Side-chain changes in a minibinder against a CBM-cenC domain

The starting design was a 70-residue minibinder, modelled with two of its strands paired edge to edge with strands of its target, a CBM-cenC domain-containing protein from the Terrabacteria group. Every structure and binding outcome described here was computed, and none was measured.

Target sequence: MLQWTLSPGSNASYMISGGADLWTSAAGFNQDVGIMVSGGAYGAGTLVAWKESGGFAGTFSPNAAFVTTDLHLQAGKTYTVWLVWKANRHAPASSAIWAGAGPIGSSFSPTTLTALSL

Starting binder: GRPLRRLSLRLRVDAAGRPSVEVRADAVRSRREITETDTEVRVRAEVTLENGQTAIATAVIPRDGRLRSQ

Predicted structure:
């Protein structure tokens, strides 16, 4: 997972976006990507947005997964926001889910989690 | 007070399997800490933003699923 924690100085709305190139070692498993939030009215770990992509054949068949939502964050509250991903059903280790495609140059593609004020 | 304009985390793994986290924000100071165990790599970044707020960015990367061993 990928996360950040923030205590905003003022009430504001944010577009939260997350992205990863997701793939499974074996075909037949869908890739789920989601945004979870803890804090304020969101409680202790609420799934606030998610998307699913269909299963592709094995290694090197990544899906460019993207998920976005609005959050309303209150001044003086502390929030933790996660980007999470999983296979859509329980899978053995040989069907593990991975994040990162490529490489291009010396790097695999990044996994990102961004907040932008509205 | 002003709202935070942007906070972005970017997790990368290089071809040697080494993780890194890039934090992009309107920051005046940042501090980053990497801790490796047998099962995972943890990255923690503390940033002080232009509006005086502190943000903490963390990434946890399981070694068995994503890292290339040294």

Residues belong to the binder unless marked as the target's. Along the binder's first strand and adjoining loops, R5, L7, L9, L11, V13 and A15 made backbone hydrogen bonds to the target segment from S117 back to S106. In its fifth strand, I56 and T58 paired with target T5 and Q3. Among the side chains, L7 and L9 rested against target W4, L9 and L11 against target L2, and L4 against target L6 and Y14. Each candidate was made from the best design so far, called the template, and compared with it.

The first candidate combined L4I and A57S, which on this prediction would make binding weaker. L4 had lain against target L6 and Y14, while A57 had grazed target Q3 and W4. Isoleucine branches nearer the backbone than leucine, and serine adds a hydroxyl beside an aromatic ring. Either might have fitted poorly, but the complex was too uncertain to show new contacts, and the template was kept.

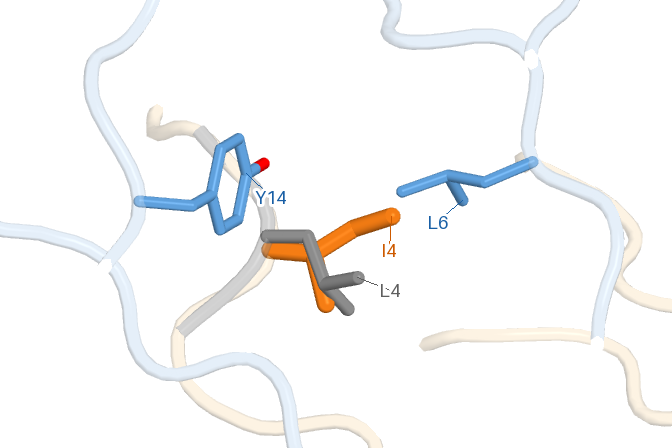
L4I near target L6 and Y14, with the old side chain gray, the new one orange and target residues blue. These views use one predicted model apiece and draw its polar contacts as dashes; the description keeps to bonds found in a majority of the models.

With L4H, L7F and A57T, predicted binding was far weaker than the template's. No reliable arrangement of the chains emerged. L7 had touched target W4 while pairing with target A115, and a rigid phenyl ring may have been hard to accommodate there. The more polar residues at 4 and 57 were also possible causes.

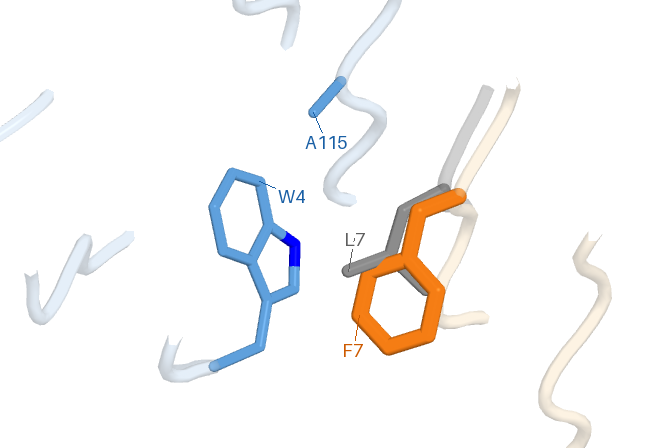
L7F beside target W4 and A115.

Next, L4D, A55N and A59D greatly lowered predicted binding. The original residues had all been near hydrophobic target side chains: L4 by L6 and Y14, A55 by L6, and A59 by L2, the alanines only marginally. Burying carboxylates or an amide without hydrogen-bond partners is costly, a plausible explanation that the uncertain model could not confirm.

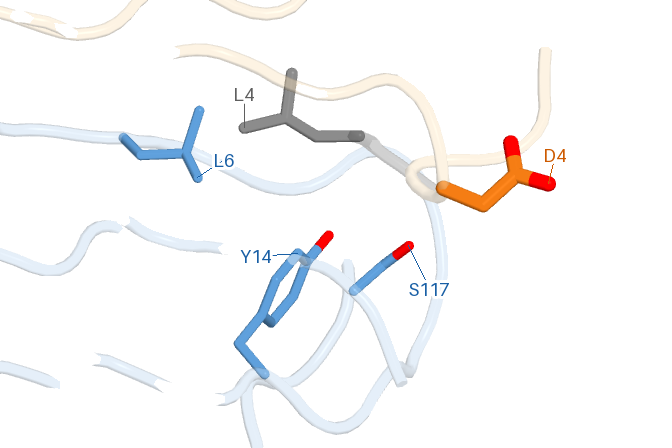
L4D near target L6, Y14 and S117, with the variant laid onto the earlier design's pose.

With L4M, R5Y and Q53R, the modelled association seemed to deteriorate. Q53 had hydrogen-bonded to the backbone of the target loop at S7, P8 and G9, where a longer, positive arginine might not have fitted. L4 had offered hydrophobic contact, and R5 a backbone link to target S117. The candidate's placement was unreliable, so the starting design remained the template.

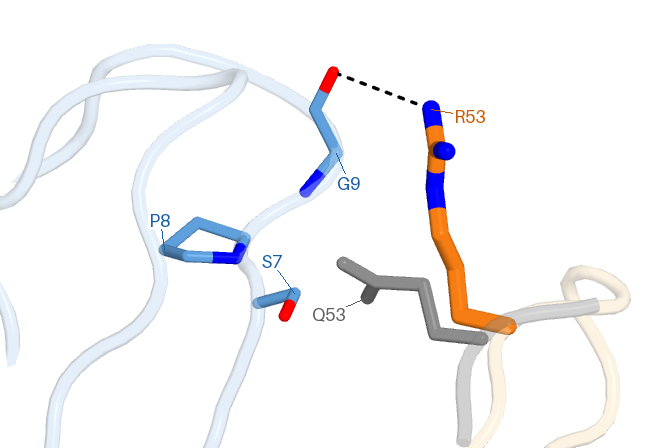
Q53R beside target S7, P8 and G9.

In the screen, L9I, L11A and Q53E were predicted to strengthen binding greatly. I9 still met target L2 and W4, A11 still met target L2, and both kept their backbone pairing. E53 lay against target P8 and G9, hydrogen-bonding only to G9. Elsewhere V23, A55 and A57 came against target W4, while L4 left target L6 and Y14 for L116 and L118. Isoleucine suits strands, and the smaller alanine may have let the binder settle around the tryptophan, although no change was tested alone. This candidate became the template, carrying all three forward.

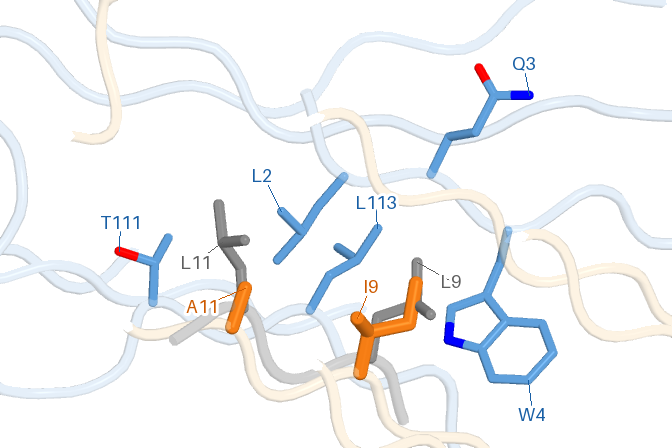
L9I and L11A with target L2, Q3, W4, T111 and L113.

On the next prediction, S8A, S69I and Q70E would make binding far weaker. A8 stayed against target T114, though without a hydroxyl, and E70 only brushed target M1. I69 extended the serine's contact with target W85 to K86 and I97. However, V23, A55 and A57 all lost target W4, suggesting that added contact at the tail could not make up for looser packing around the tryptophan.

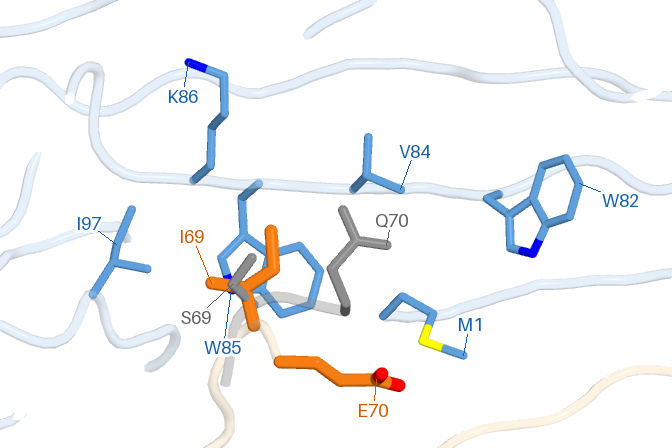
S69I and Q70E with target M1, W82, V84, W85, K86 and I97.

For L4N, R10G and Q70D, predicted binding was about equivalent to the template's. N4 gave up target L116 and L118, G10 lost most of the arginine's contact with target P110 and T112, and D70 remained peripheral. Meanwhile S8 hydrogen-bonded to target T114, I9 reached target L113, and V47 reached target W4. Either the lost contacts mattered little or the gains offset them. The changes were not adopted.

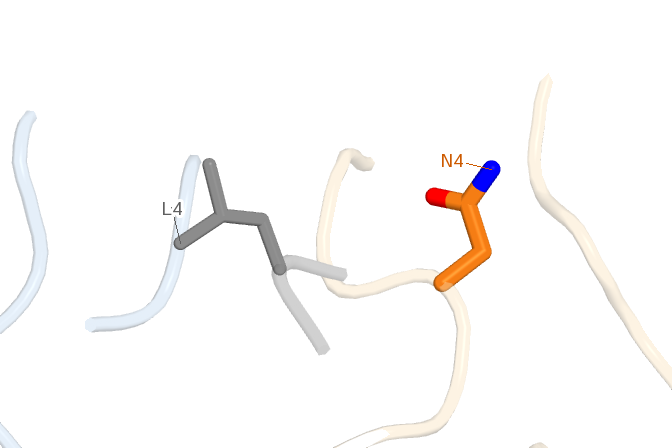
L4N, with the old binder laid onto the new pose and no target residue close enough to be drawn.

The combination I9F, A57L and S69I sharply lowered predicted binding. I9 and A57 had both touched target W4, and S69 had touched target W85. Enlarging two side chains beside the same tryptophan may have overfilled the space, but the complex could not be modelled with enough certainty to tell.

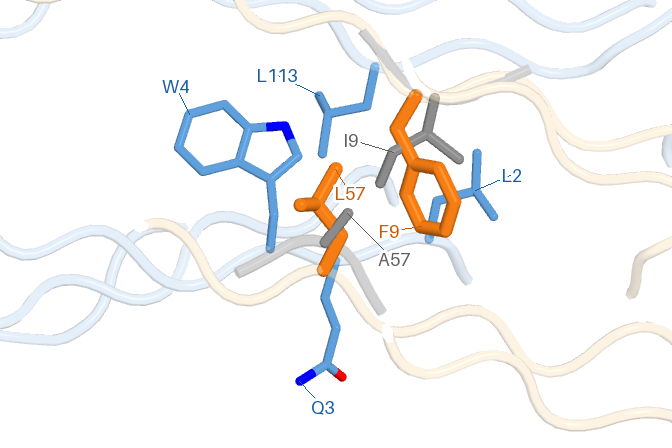
I9F and A57L with target L2, Q3, W4 and L113.

With I9A and A57L, the predicted association seemed to deteriorate greatly. L57 touched target W4 as the alanine had. A9 kept that tryptophan and its backbone bond to target L113, but no longer reached target L2. A methyl group was probably too short to bridge the two hydrophobic side chains, although the leucine's share in the result was not separated.

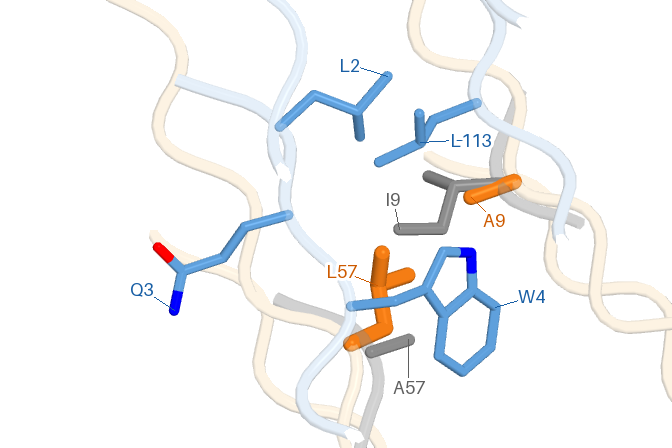
I9A and A57L with target L2, Q3, W4 and L113.

I56T with S69I was predicted to weaken binding substantially. T56 retained the backbone bond to target T5, and I69 stayed against target W85. Yet I9, V23 and A55 lost target W4, even as S8 and I9 gained contacts with target T114 and L113. Either change may have shifted the binder indirectly.

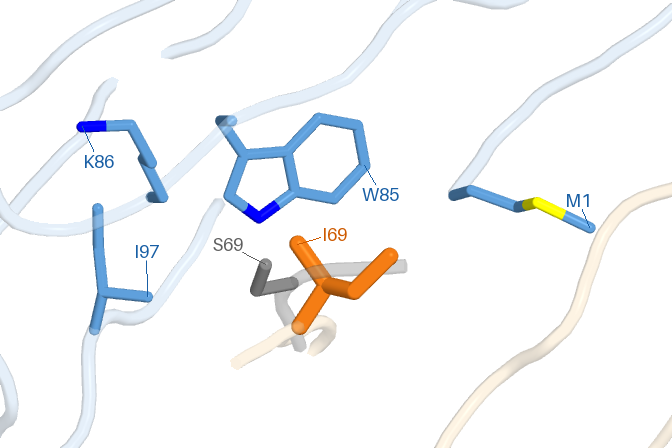
S69I with target M1, W85, K86 and I97.

According to the prediction, A55L and L67A would make binding much weaker. L55 met target L6 in place of W4. A67 kept its backbone bond to target A99 but lost the leucine's contact with target T111. V23 and A57 also left target W4, and V60 lost its backbone pairing with target M1. Extra bulk at 55 may have displaced the fifth strand, or the smaller residue at 67 may have loosened the tail.

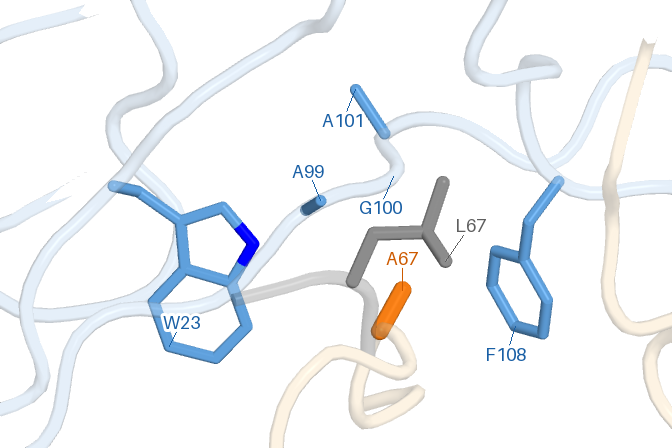
L67A with target W23, A99, G100, A101 and F108, the old binder laid onto the new pose.

Set against the template, A11I, A55V and S69I gave far weaker predicted binding. I11 made the same contacts as alanine, with target L2 and T111. V55 only skimmed target W4, and I69 had no stable partner. Although L4 returned to target L6 and Y14, V23 and A57 lost the tryptophan. Branched side chains at 11 and 55 may have held the chains apart where alanines had let them approach.

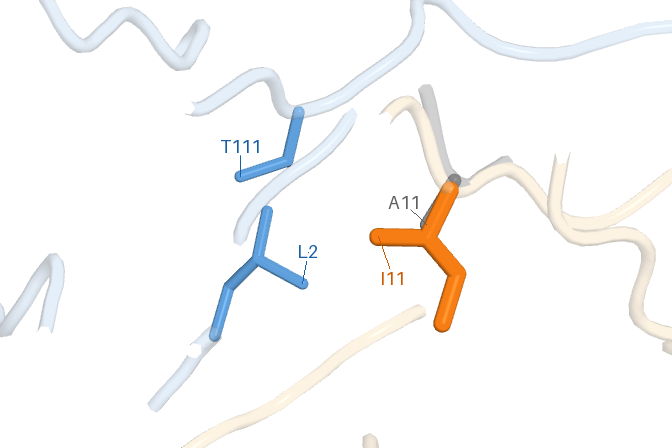
A11I beside target L2 and T111.

The pair L7I and I56V lowered predicted binding steeply. I7 still touched target W4 and paired with target A115, while V56 still paired with target T5. These direct contacts did not explain the result, but V23, A55 and A57 again came away from target W4. Even moving or removing a methyl group apparently could disturb the surrounding fit.

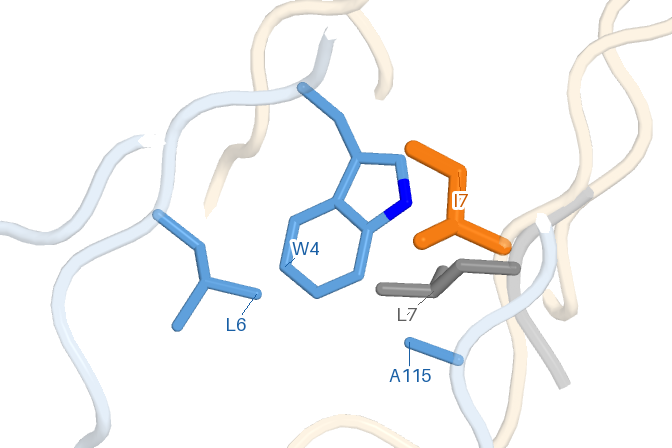
L7I with target W4, L6 and A115.

With R5F, I9V and L67A, the computed association seemed to deteriorate severely. R5 had lain against target S117, I9 against target L2 and W4, and L67 against target T111. Shortening the latter two might have left gaps, while F5 replaced a charged loop residue with a hydrophobic one. No dependable model was obtained to distinguish these effects.

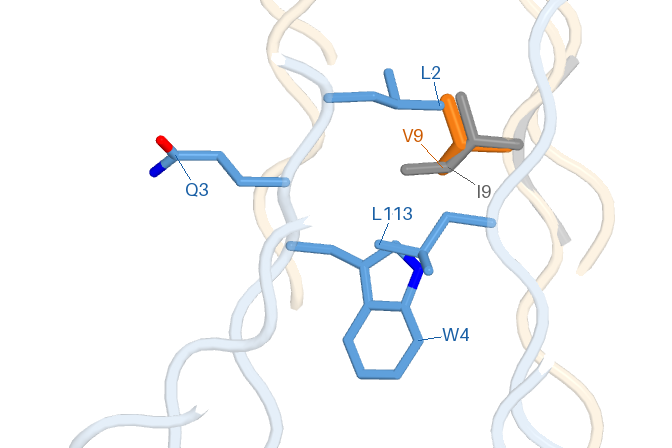
I9V with target L2, Q3, W4 and L113.

L4F with A57L was predicted to strengthen binding. Whereas L4 had rested on target L116 and L118, F4 lay against target L6, Y14 and L73 and made a backbone hydrogen bond to Y14. Its broad ring plausibly suited this hydrophobic patch. L57 kept contact with target W4, although I9 and V23 lost theirs. P3 gained target A12, A55 gained target L6, and S8 hydrogen-bonded to target T114. A57L had also appeared in two failing candidates, so its effect may have depended on retaining I9 or adding F4. Both changes entered the new template.

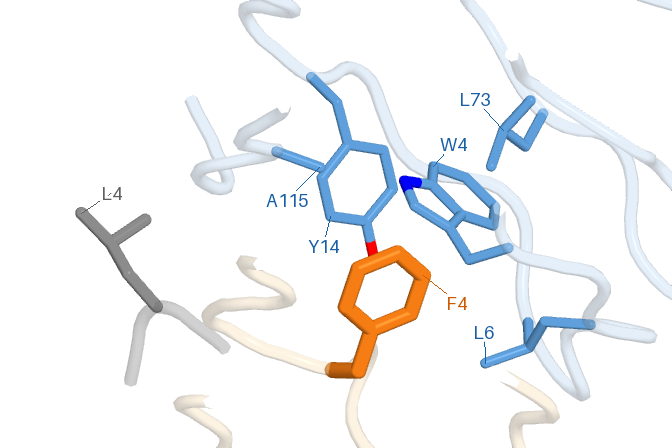
L4F with target W4, L6, Y14, L73 and A115, the old binder laid onto the new pose.

On this prediction, R2I and L7D would make binding far weaker. R2 had hardly met target S10, whereas L7 had rested against target W4. A charge beside that ring, within a paired strand, was the likelier cause, though the model was too uncertain to establish it.

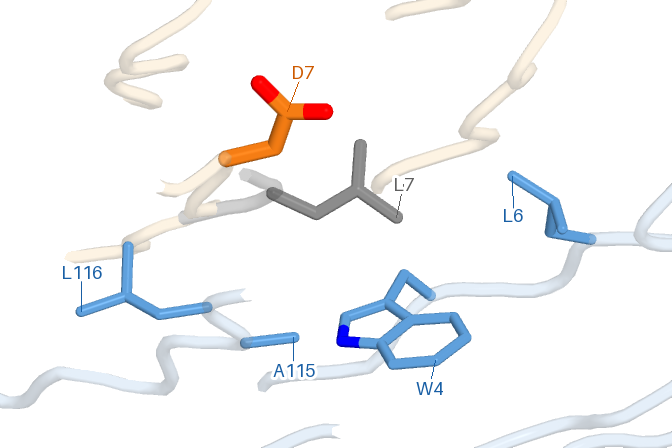
L7D with target W4, L6, A115 and L116, the variant laid onto the earlier design's pose.

For F4I and R10L, predicted binding was weaker than the template's. L10 preserved the arginine's contacts with target P110 and T112. I4 touched target L6 and made backbone hydrogen bonds to target Y14 and S117, but lost the ring's packing against target Y14 and L73. A55 also left target L6. The result was consistent with this patch favoring the larger aromatic side chain, without isolating that effect.

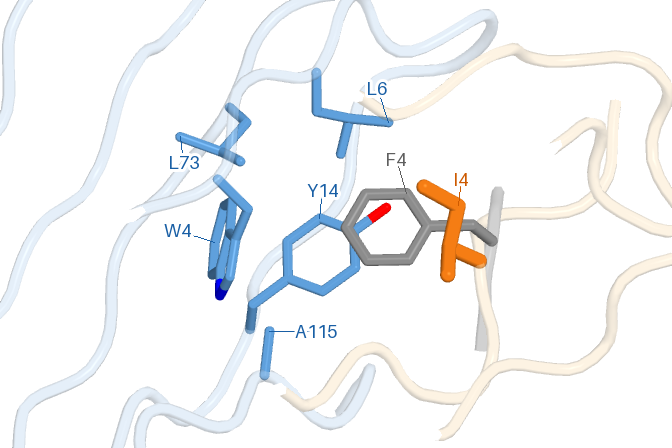
F4I with target W4, L6, Y14, L73 and A115.

Together, A11H, E50P and I56T greatly lowered predicted binding. H11 and T56 kept their backbone bonds to target T111 and T5, and neither residue at 50 steadily touched the target. V13 gained side-chain contact with target F108, but P3 lost target A12, and the hydrogen bonds from F4 to target Y14 and from S69 to target W85 disappeared. Bulk at 11 or an altered binder fold may have been responsible, but the contacts did not settle the cause.

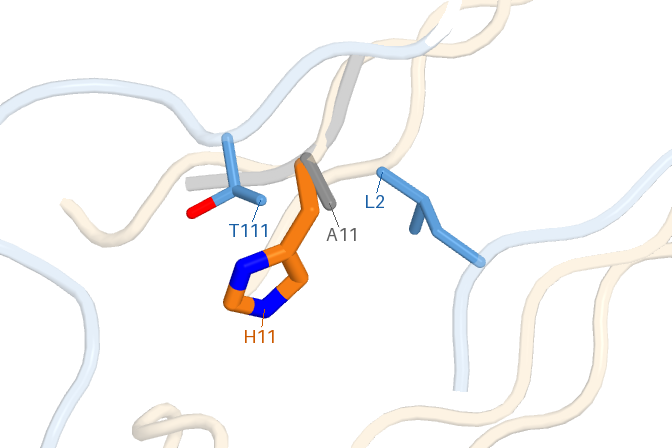
A11H beside target L2 and T111.

The best design overall was therefore the template carrying L4F, L9I, L11A, Q53E and A57L. Its interface was modelled with confidence, and its predicted binding was far stronger than that of the starting design.

Final binder: GRPFRRLSIRARVDAAGRPSVEVRADAVRSRREITETDTEVRVRAEVTLENGETAILTAVIPRDGRLRSQ

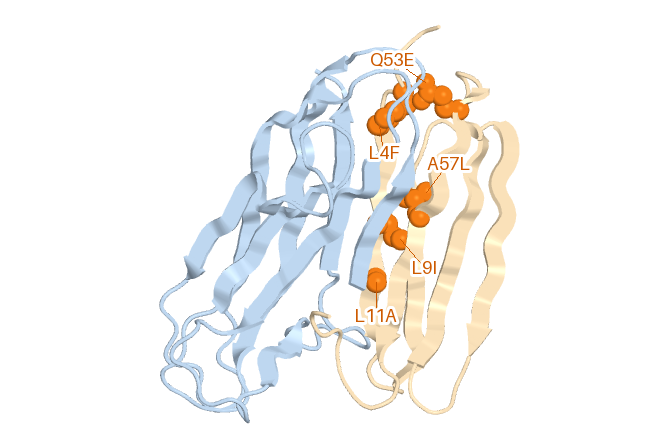
The whole final complex, with the target pale blue, the binder pale orange and the side chains that differ from the start shown as orange spheres.

For this target, the predictions favored backbone pairing along two edges: binder residues 5 to 15 with target S117 to S106, and I56, T58 and V60 with target T5, Q3 and M1. Between these they favored closely fitted aliphatic side chains, with leucine at 7 and 57 against target W4, isoleucine at 9 against target L2, and small alanines at 11 and 55. Phenylalanine at 4 covered target L6, Y14 and L73, glutamate at 53 met the target's P8 and G9 loop, and L67 and S69 held the tail against target T111 and W85.

The predictions disfavored candidates that put charged or polar groups at 7, 55, 57 or 59, enlarged A11 or A55, resized I9, replaced I56, shortened L67 or put isoleucine at 69. Because changes always came in groups, these preferences describe combinations more securely than single residues. Backbone pairing often survived in much poorer candidates, so the predictions called for a close side-chain fit as well, especially around target W4.